# Fitting a helical minibinder to a Clostridium DUF3783 protein

How does a binder grip a surface where greasy, flexible methionines lie among positively charged lysines? Nonpolar side chains favor being covered, while charged groups need either water or a polar partner. This is the problem posed by a largely helical site on a DUF3783 domain-containing protein from Clostridium.

Target sequence: MSRPCIIICNFNDKEAKLLKTYGSMMGLKDQIRVNWTNGNTLVKDILEDNISSECEEEIRDRAIIFNDLPNMKVSMFIDNMKKMRIAPAMKAIVTETSINWTLSHLLKNLIEERKAERQGREAKHIEE

Starting minibinder, 87 residues: MEEEGEEALRKMMYIVFLTGEELLRRGLGHPLMREIRDMLAEVMFDIEKAMDDADEAGDEDIYYRALIEIKEKYHRKFEELLERIKQ

Computed backbone of the complex, before any changes:
């Protein structure tokens, strides 16, 4: 079932309120709030509001996860979000693969991608 | 004061939404894109400051009154930007 929305993860109350306000202004009104204590919940279950408080790991990194949104809206939201005074967050789009992952697994994937990107940039500079 | 502040916020959210949708129809390279993004950033900064001020004072009415002031400051400016985009 199609659900154009964002999942916001590990934001505090003020940050979540700002994201809700900003999202509504950008046409992203449907927001699902989760945190690390929901780590064992599958992304597809989050999208159906079936969220459990079971987790095996404490992954506190902030993330914004986009589902079923036009690419232009995602890009515009991301570009304008850089001007917000909210802590940096990892960003992902739900895919046919990741929809079947737990929240924790998705977060670990994003952390590894961020780590690999930073190492790639540093390795390029050093080789010069 | 809560009701009046929330109504002001709803009005701001609506005019900003309309402006953004029209900009997307015209394309992200539209000449007014920078001005709209800068003004939205100003609005969001003022909202965040209002939240901080209300928390520091322990008085949520400060937040809701600030929302009314933010709407008064920016609503017409977004209306004018929307008209310019449509031209």
């Amino acid at each position: 079932m199609s659900r154009p929305c964002i999942i916001i993860c590990n934001f505090n109350d003020k940050e979540a309120k700002l994201l809700k306000t900003y999202g509504s202004m950008m046409g992203l009104k449907d927001q699902i709030r989760v945190n690390w204590t929901n780590g064992n919940t599958l992304v597809k279950d989050i999208l159906e509001d079936n969220i459990s408080s079971e987790c095996e790991e404490e992954i506190r990194d902030r993330a914004i996860i986009f589902n079923d949104l036009p690419n232009m809206k995602v890009s515009m939201f991301i570009d304008n979000m850089k001007k917000m005074r909210i802590a940096p967050a990892m960003k992902a789009i739900v895919t046919e693969t990741s929809i079947n992952w737990t929240l924790s697994h998705l977060l670990k994937n994003l952390i590894e991608e961020r780590k690999a990107e930073r190492q790639g940039r540093e390795a390029k500079h050093i080789e010069e | 004061m809560e009701e009046e502040g929330e109504e002001a916020l709803r009005k701001m959210m609506y005019i900003v939404f309309l402006t953004g949708e029209e900009l997307l129809r015209r394309g992200l390279g539209h000449p007014l894109m920078r001005e709209i993004r800068d003004m939205l950033a100003e609005v969001m900064f003022d909202i965040e400051k209002a939240m901080d001020d209300a928390d520091e004072a322990g008085d949520e009415d400060i937040y809701y009154r600030a929302l009314i002031e933010i709407k008064e400051k920016y609503h017409r400016k977004f209306e004018e930007l929307l008209e310019r985009i449509k031209q």

All structures and binding outcomes here are computed predictions, and none comes from an experiment. Each round makes one or more substitutions in the baseline, the best design so far, and is judged against it. Target residues are always marked as such, and all others belong to the binder.

## Side chains along helices 1 and 2

Round 1. The starting design has no reliable modelled placement on the target, so its contacts are unknown. What does L40Y+F45R, in helix 2, do to it?

Prediction: The predicted effect is negative. The variant cannot be placed either, so contacts offer no explanation and neither substitution can be singled out.

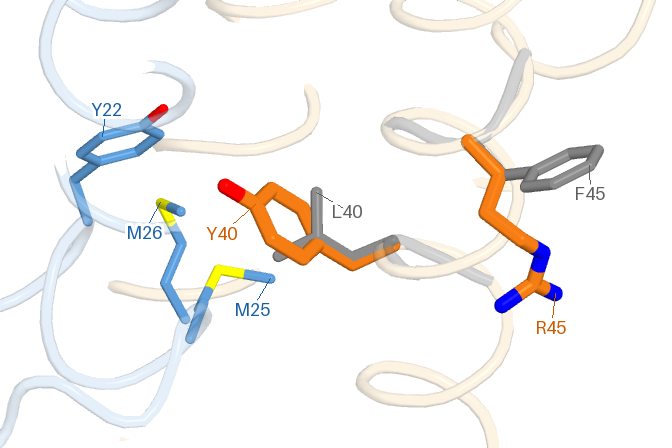
L40Y+F45R near target Y22, M25 and M26, with the old binder laid onto the new pose; old side chains are gray, new ones orange and target residues blue. These views use one predicted model apiece and draw its polar contacts as dashes; a bond that most other predictions lack is treated as absent in the text.

Round 2. L9, in helix 1, has no assignable partner. What follows when L9G removes its side chain?

Prediction: Predicted affinity decreases, and the pose stays uncertain. Glycine tends to destabilize helices, which may contribute.

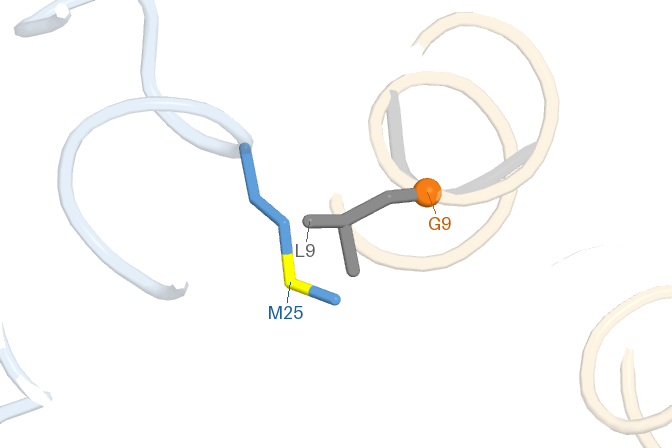
L9G near target M25, with the old binder laid onto the new pose.

Round 3. L9F+V16I enlarges two nonpolar residues of helix 1, both without known contacts. How does the pair fare?

Prediction: It is predicted to be deleterious. There is still no dependable pose from which to read a cause.

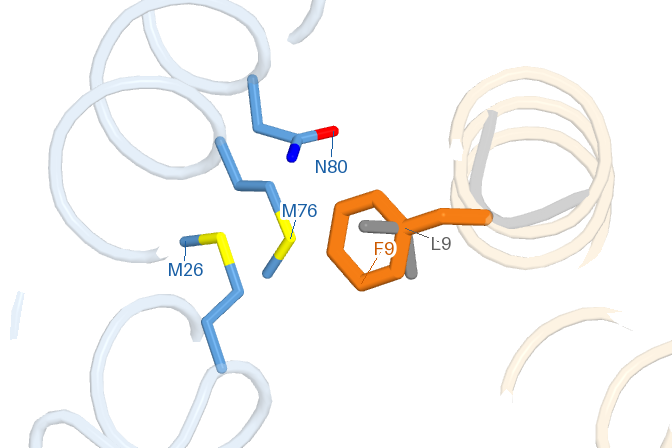
L9F near target M26, M76 and N80, with the old binder superimposed on the new pose.

Round 4. E48D keeps a negative charge in helix 2 but shortens a side chain whose partners are undefined. What is the effect?

Prediction: The result is a predicted loss, which the unresolved pose leaves unexplained. The starting design remains the baseline.

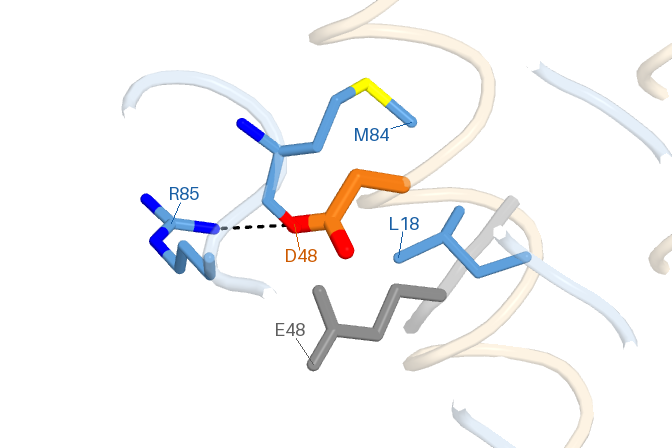
E48D with target L18, M84 and R85.

Round 5. R37, also in helix 2 and without established contacts, is long and positively charged. What happens when R37S puts a small hydroxyl group there?

Prediction: Predicted affinity increases greatly, and R37S is carried forward. The binder now takes a defined pose, with S37 hydrogen bonding to target N80 and K83. Arginine probably crowds this spot and repels the lysine, whereas serine fits at close range and can accept a hydrogen bond from it.

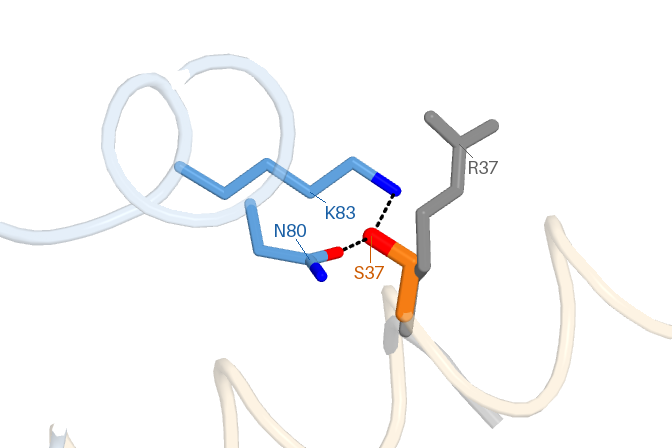
R37S with target N80 and K83.

## Helix 2 across the target's helices

Round 6. A41 rests against target K83, and M44 lies among target T21, Y22 and M84. What does A41E+M44W do?

Prediction: The predicted effect is strongly negative, and the binder loses its defined placement. A rigid tryptophan may not fit where methionine can bend, but the new glutamate could also be responsible.

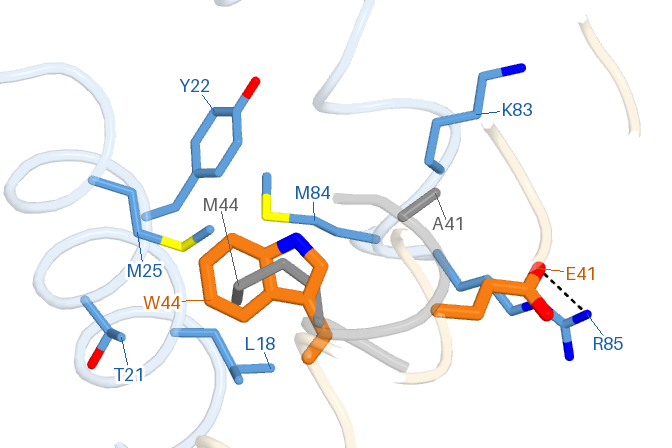
A41E+M44W with target L18, T21, Y22, M25, K83, M84 and R85.

Round 7. Farther along helix 2, M51 contacts target K14, K17 and L18. How does the shorter, polar side chain of M51N compare?

Prediction: It brings a predicted loss. N51 still meets target K14 and L18, and it hydrogen bonds to target K17 and the backbone of target K14. Elsewhere, E48 gains contacts with target M84 and R85, and D52 forms a salt bridge with target R85. However, M13 and M44 leave target T21, and L40 leaves target Y22. The binder appears to shift, giving up nonpolar packing that the new bonds do not repay.

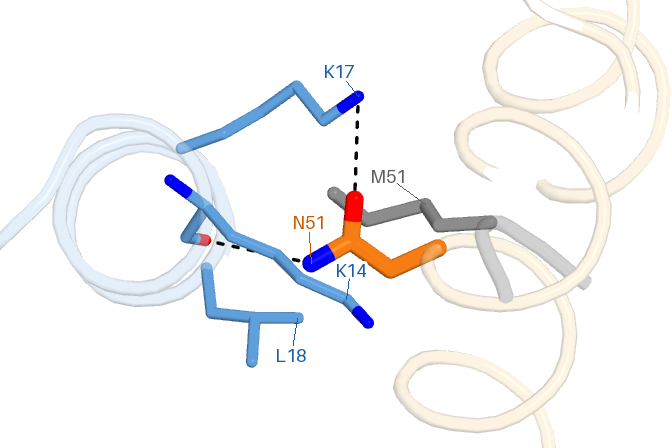
M51N with target K14, K17 and L18.

## Helices 1 and 3 and their neighbors

Round 8. F17, in helix 1, sits against target G27 and makes a backbone-to-backbone hydrogen bond with target M25, while A41 touches target K83. What comes of F17W+A41E?

Prediction: Predicted affinity decreases sharply. W17 only grazes target S24, M25 and G27, and the backbone bond is gone. E41 touches target K83 without forming a salt bridge. The larger ring plausibly holds the backbones apart, although A41E appears in both this loss and that of round 6 and cannot be cleared.

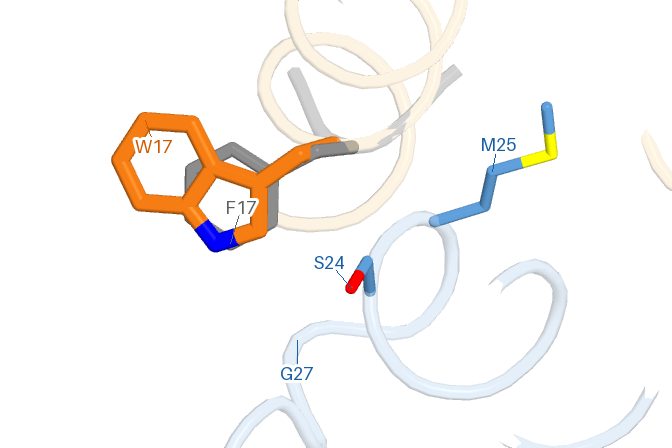
F17W with target S24, M25 and G27.

Round 9. Y63, in helix 3, makes only glancing contact with target K17. What is expected of Y63V?

Prediction: A large predicted loss follows, with no trustworthy pose. So light a contact hardly explains it. Tyrosine may support the binder's own fold, a role that the smaller, β-branched valine would fill poorly.

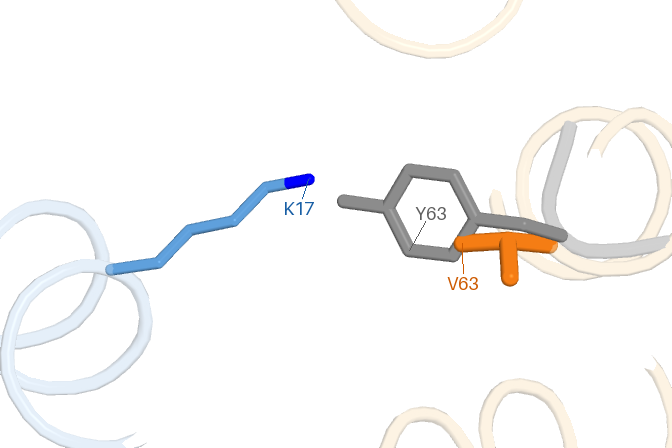
Y63V near target K17, with the variant laid onto the earlier design's pose.

Round 10. M13, in helix 1, lies against target T21 and M25. How does M13L, similar in size and still nonpolar, perform?

Prediction: It is predicted to be highly deleterious, and the placement becomes uncertain. Leucine is branched and less adaptable than methionine, so the likely difficulty is its shape.

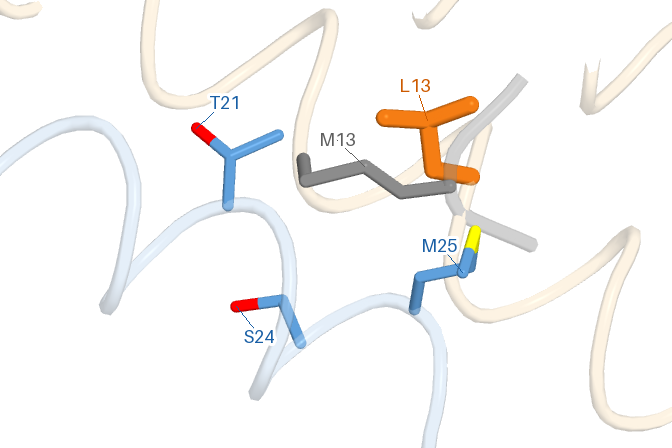
M13L with target T21, S24 and M25.

Round 11. L24, late in helix 1, nestles against target M72, K73 and M76. What does the amide of L24Q do there?

Prediction: The predicted effect is negative. Q24 merely brushes target K73 and no longer contacts the methionines, suggesting that this patch prefers a hydrocarbon cover.

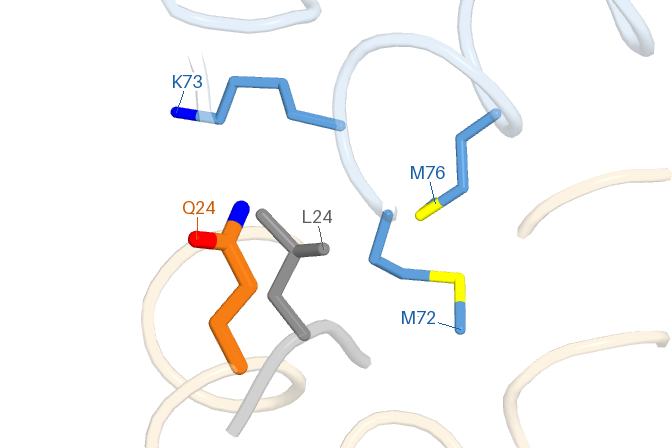
L24Q with target M72, K73 and M76.

Round 12. In the current baseline, L9 skims target T21. What does L9F do without the accompanying V16I?

Prediction: Predicted affinity decreases steeply, and no reliable pose remains. The faint original contact does not account for this. Since glycine also loses in round 2, leucine's intermediate size may suit the local structure.

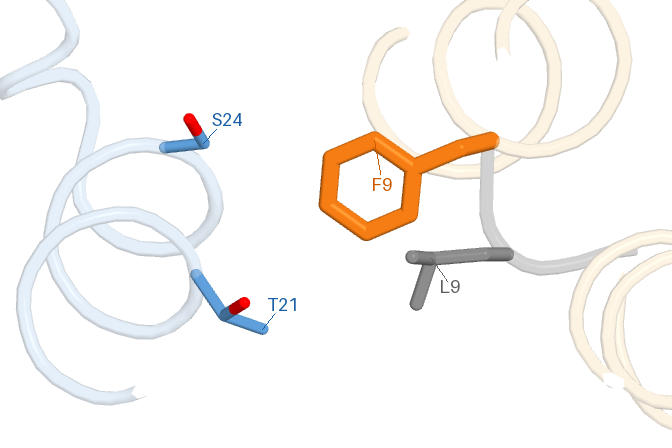
L9F with target T21 and S24.

Round 13. M13 contacts target T21 and M25, while F17 meets target G27 and bonds to the backbone of target M25. What results from M13S+F17Y, which shrinks one side chain and adds a hydroxyl to the other?

Prediction: The pair gives a large predicted gain and joins R37S in the baseline. S13 fits against target S24 and M25, and Y17 keeps both the backbone bond and the contact with target G27. L9 now settles against target T21, V43 against target M25, and Y63 against target K17. A small residue at 13 may let the helices approach more closely, which would also fit leucine's poor showing, but neither substitution is tested alone.

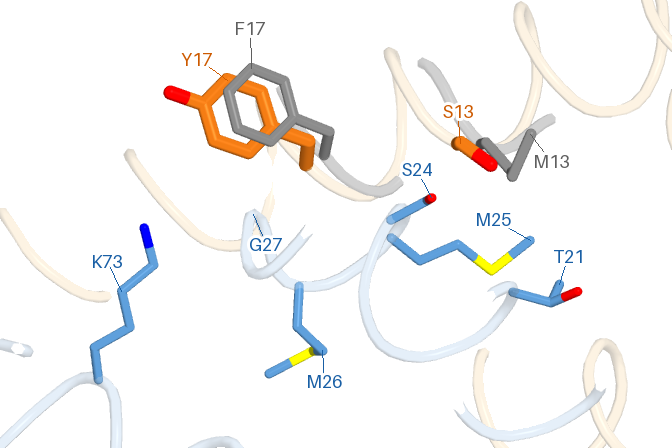
M13S+F17Y with target T21, S24, M25, M26, G27 and K73.

## Helix 2 and the loop before it

Round 14. I36, in helix 2, has no persistent contact with the target. What changes with I36F?

Prediction: The substitution is predicted to be beneficial and is kept. F36 reaches target M26 and M76, while M33 gains contact with target M76 and A41 with target K83. In exchange, S37 loses its hydrogen bond to target K83, L9 leaves target T21, and L40 leaves target N80. Aromatic rings pack well against methionine, and that added coverage probably outweighs the losses.

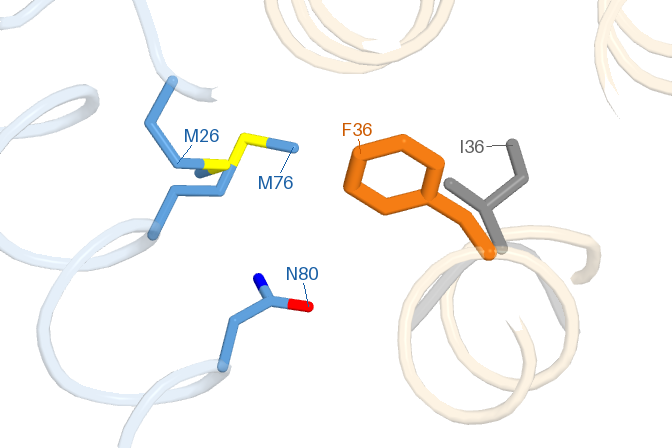
I36F with target M26, M76 and N80.

Round 15. F45 leans on target R85, while E48 touches target K14 and L18 and forms a salt bridge with that lysine. What is the effect of F45Q+E48D?

Prediction: The pair is predicted to be about neutral, so the baseline stands. D48 keeps the salt bridge and the contact with target L18, while Q45 scarcely reaches target R85. The ring at 45 seems to add little, unless the two substitutions offset each other.

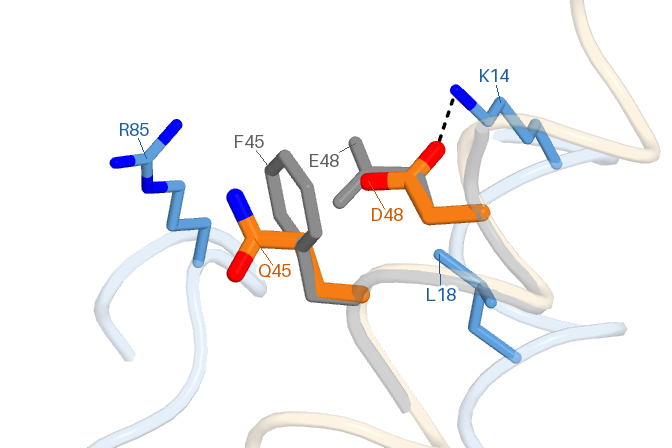
F45Q+E48D with target K14, L18 and R85.

Round 16. What if E48A removes the charge that pairs with target K14, along with most of the side chain beside target L18?

Prediction: Predicted affinity is essentially unchanged, and E48 stays. A48 still touches target L18, but the salt bridge is gone. An exposed ion pair often yields little because both partners are already well solvated. The loss with E48D in round 4 arises in a different, unplaced design and remains unexplained.

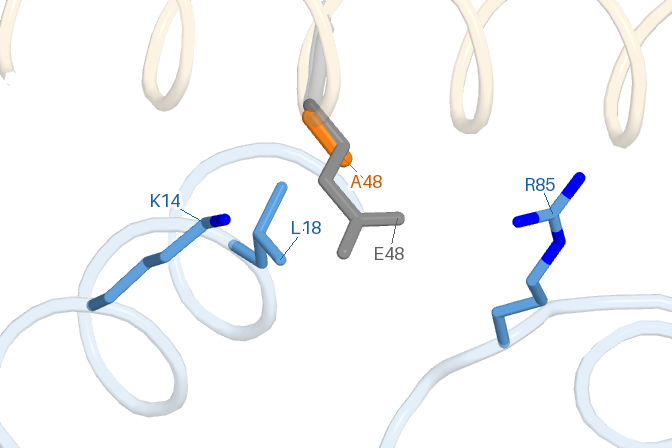
E48A with target K14, L18 and R85.

Round 17. L28, in the loop, covers target M72 and M76, and M51 lies against target K14, K17 and L18. How does L28R+M51I fare?

Prediction: There is no clear predicted gain or loss, and the pair is not adopted. R28 exchanges the methionine contacts for a salt bridge with target D79, and I51 retains target K17 and L18. The new ion pair may compensate for lost packing, while isoleucine, unlike asparagine, keeps position 51 nonpolar.

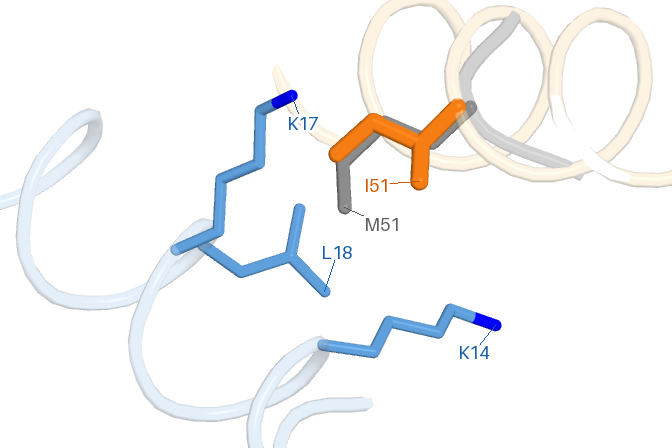
M51I with target K14, K17 and L18.

## The whole interface

The best design is the baseline from round 14, carrying M13S+F17Y+I36F+R37S. Its predicted binding is far better than that of the start, and its interface is modelled with confidence.

Its sequence: MEEEGEEALRKMSYIVYLTGEELLRRGLGHPLMREFSDMLAEVMFDIEKAMDDADEAGDEDIYYRALIEIKEKYHRKFEELLERIKQ

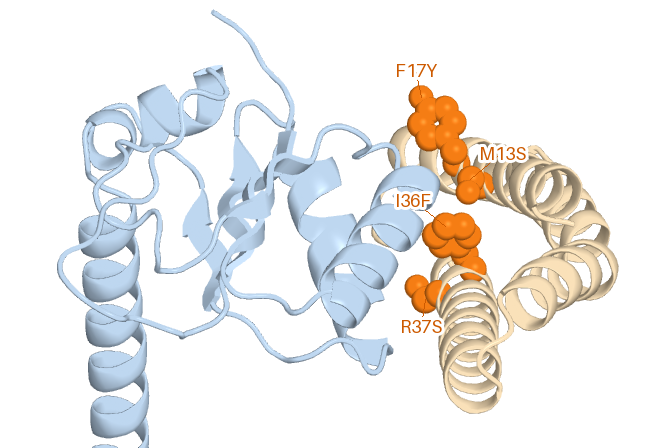
The final complex, with the target pale blue, the binder pale orange and the side chains that differ from the start as orange spheres.

The predictions favor broad nonpolar coverage of this target's methionines. L23, L24, L28, M33 and F36 gather around target M76, V16 and V43 meet target M25, and L40 and M44 cover target Y22 and M84. Single substitutions support an aromatic ring at 36 and nonpolar side chains at 24 and 51.

They also favor small residues where the proteins appear to come close: serine at 37, hydrogen bonded to target N80, and serine at 13 together with tyrosine at 17, whose backbone bonds to that of target M25. Acidic residues complement the lysines, with E21 at target K73, D38 at target K83, and E48 and D52 at target K14, though the charge at 48 appears dispensable.

The predictions disfavor arginine at 37, leucine at 13, polar amides at 24 or 51, valine at 63, and glycine or phenylalanine at 9. Tryptophan at 17 or 44 is also disfavored, at least alongside glutamate at 41.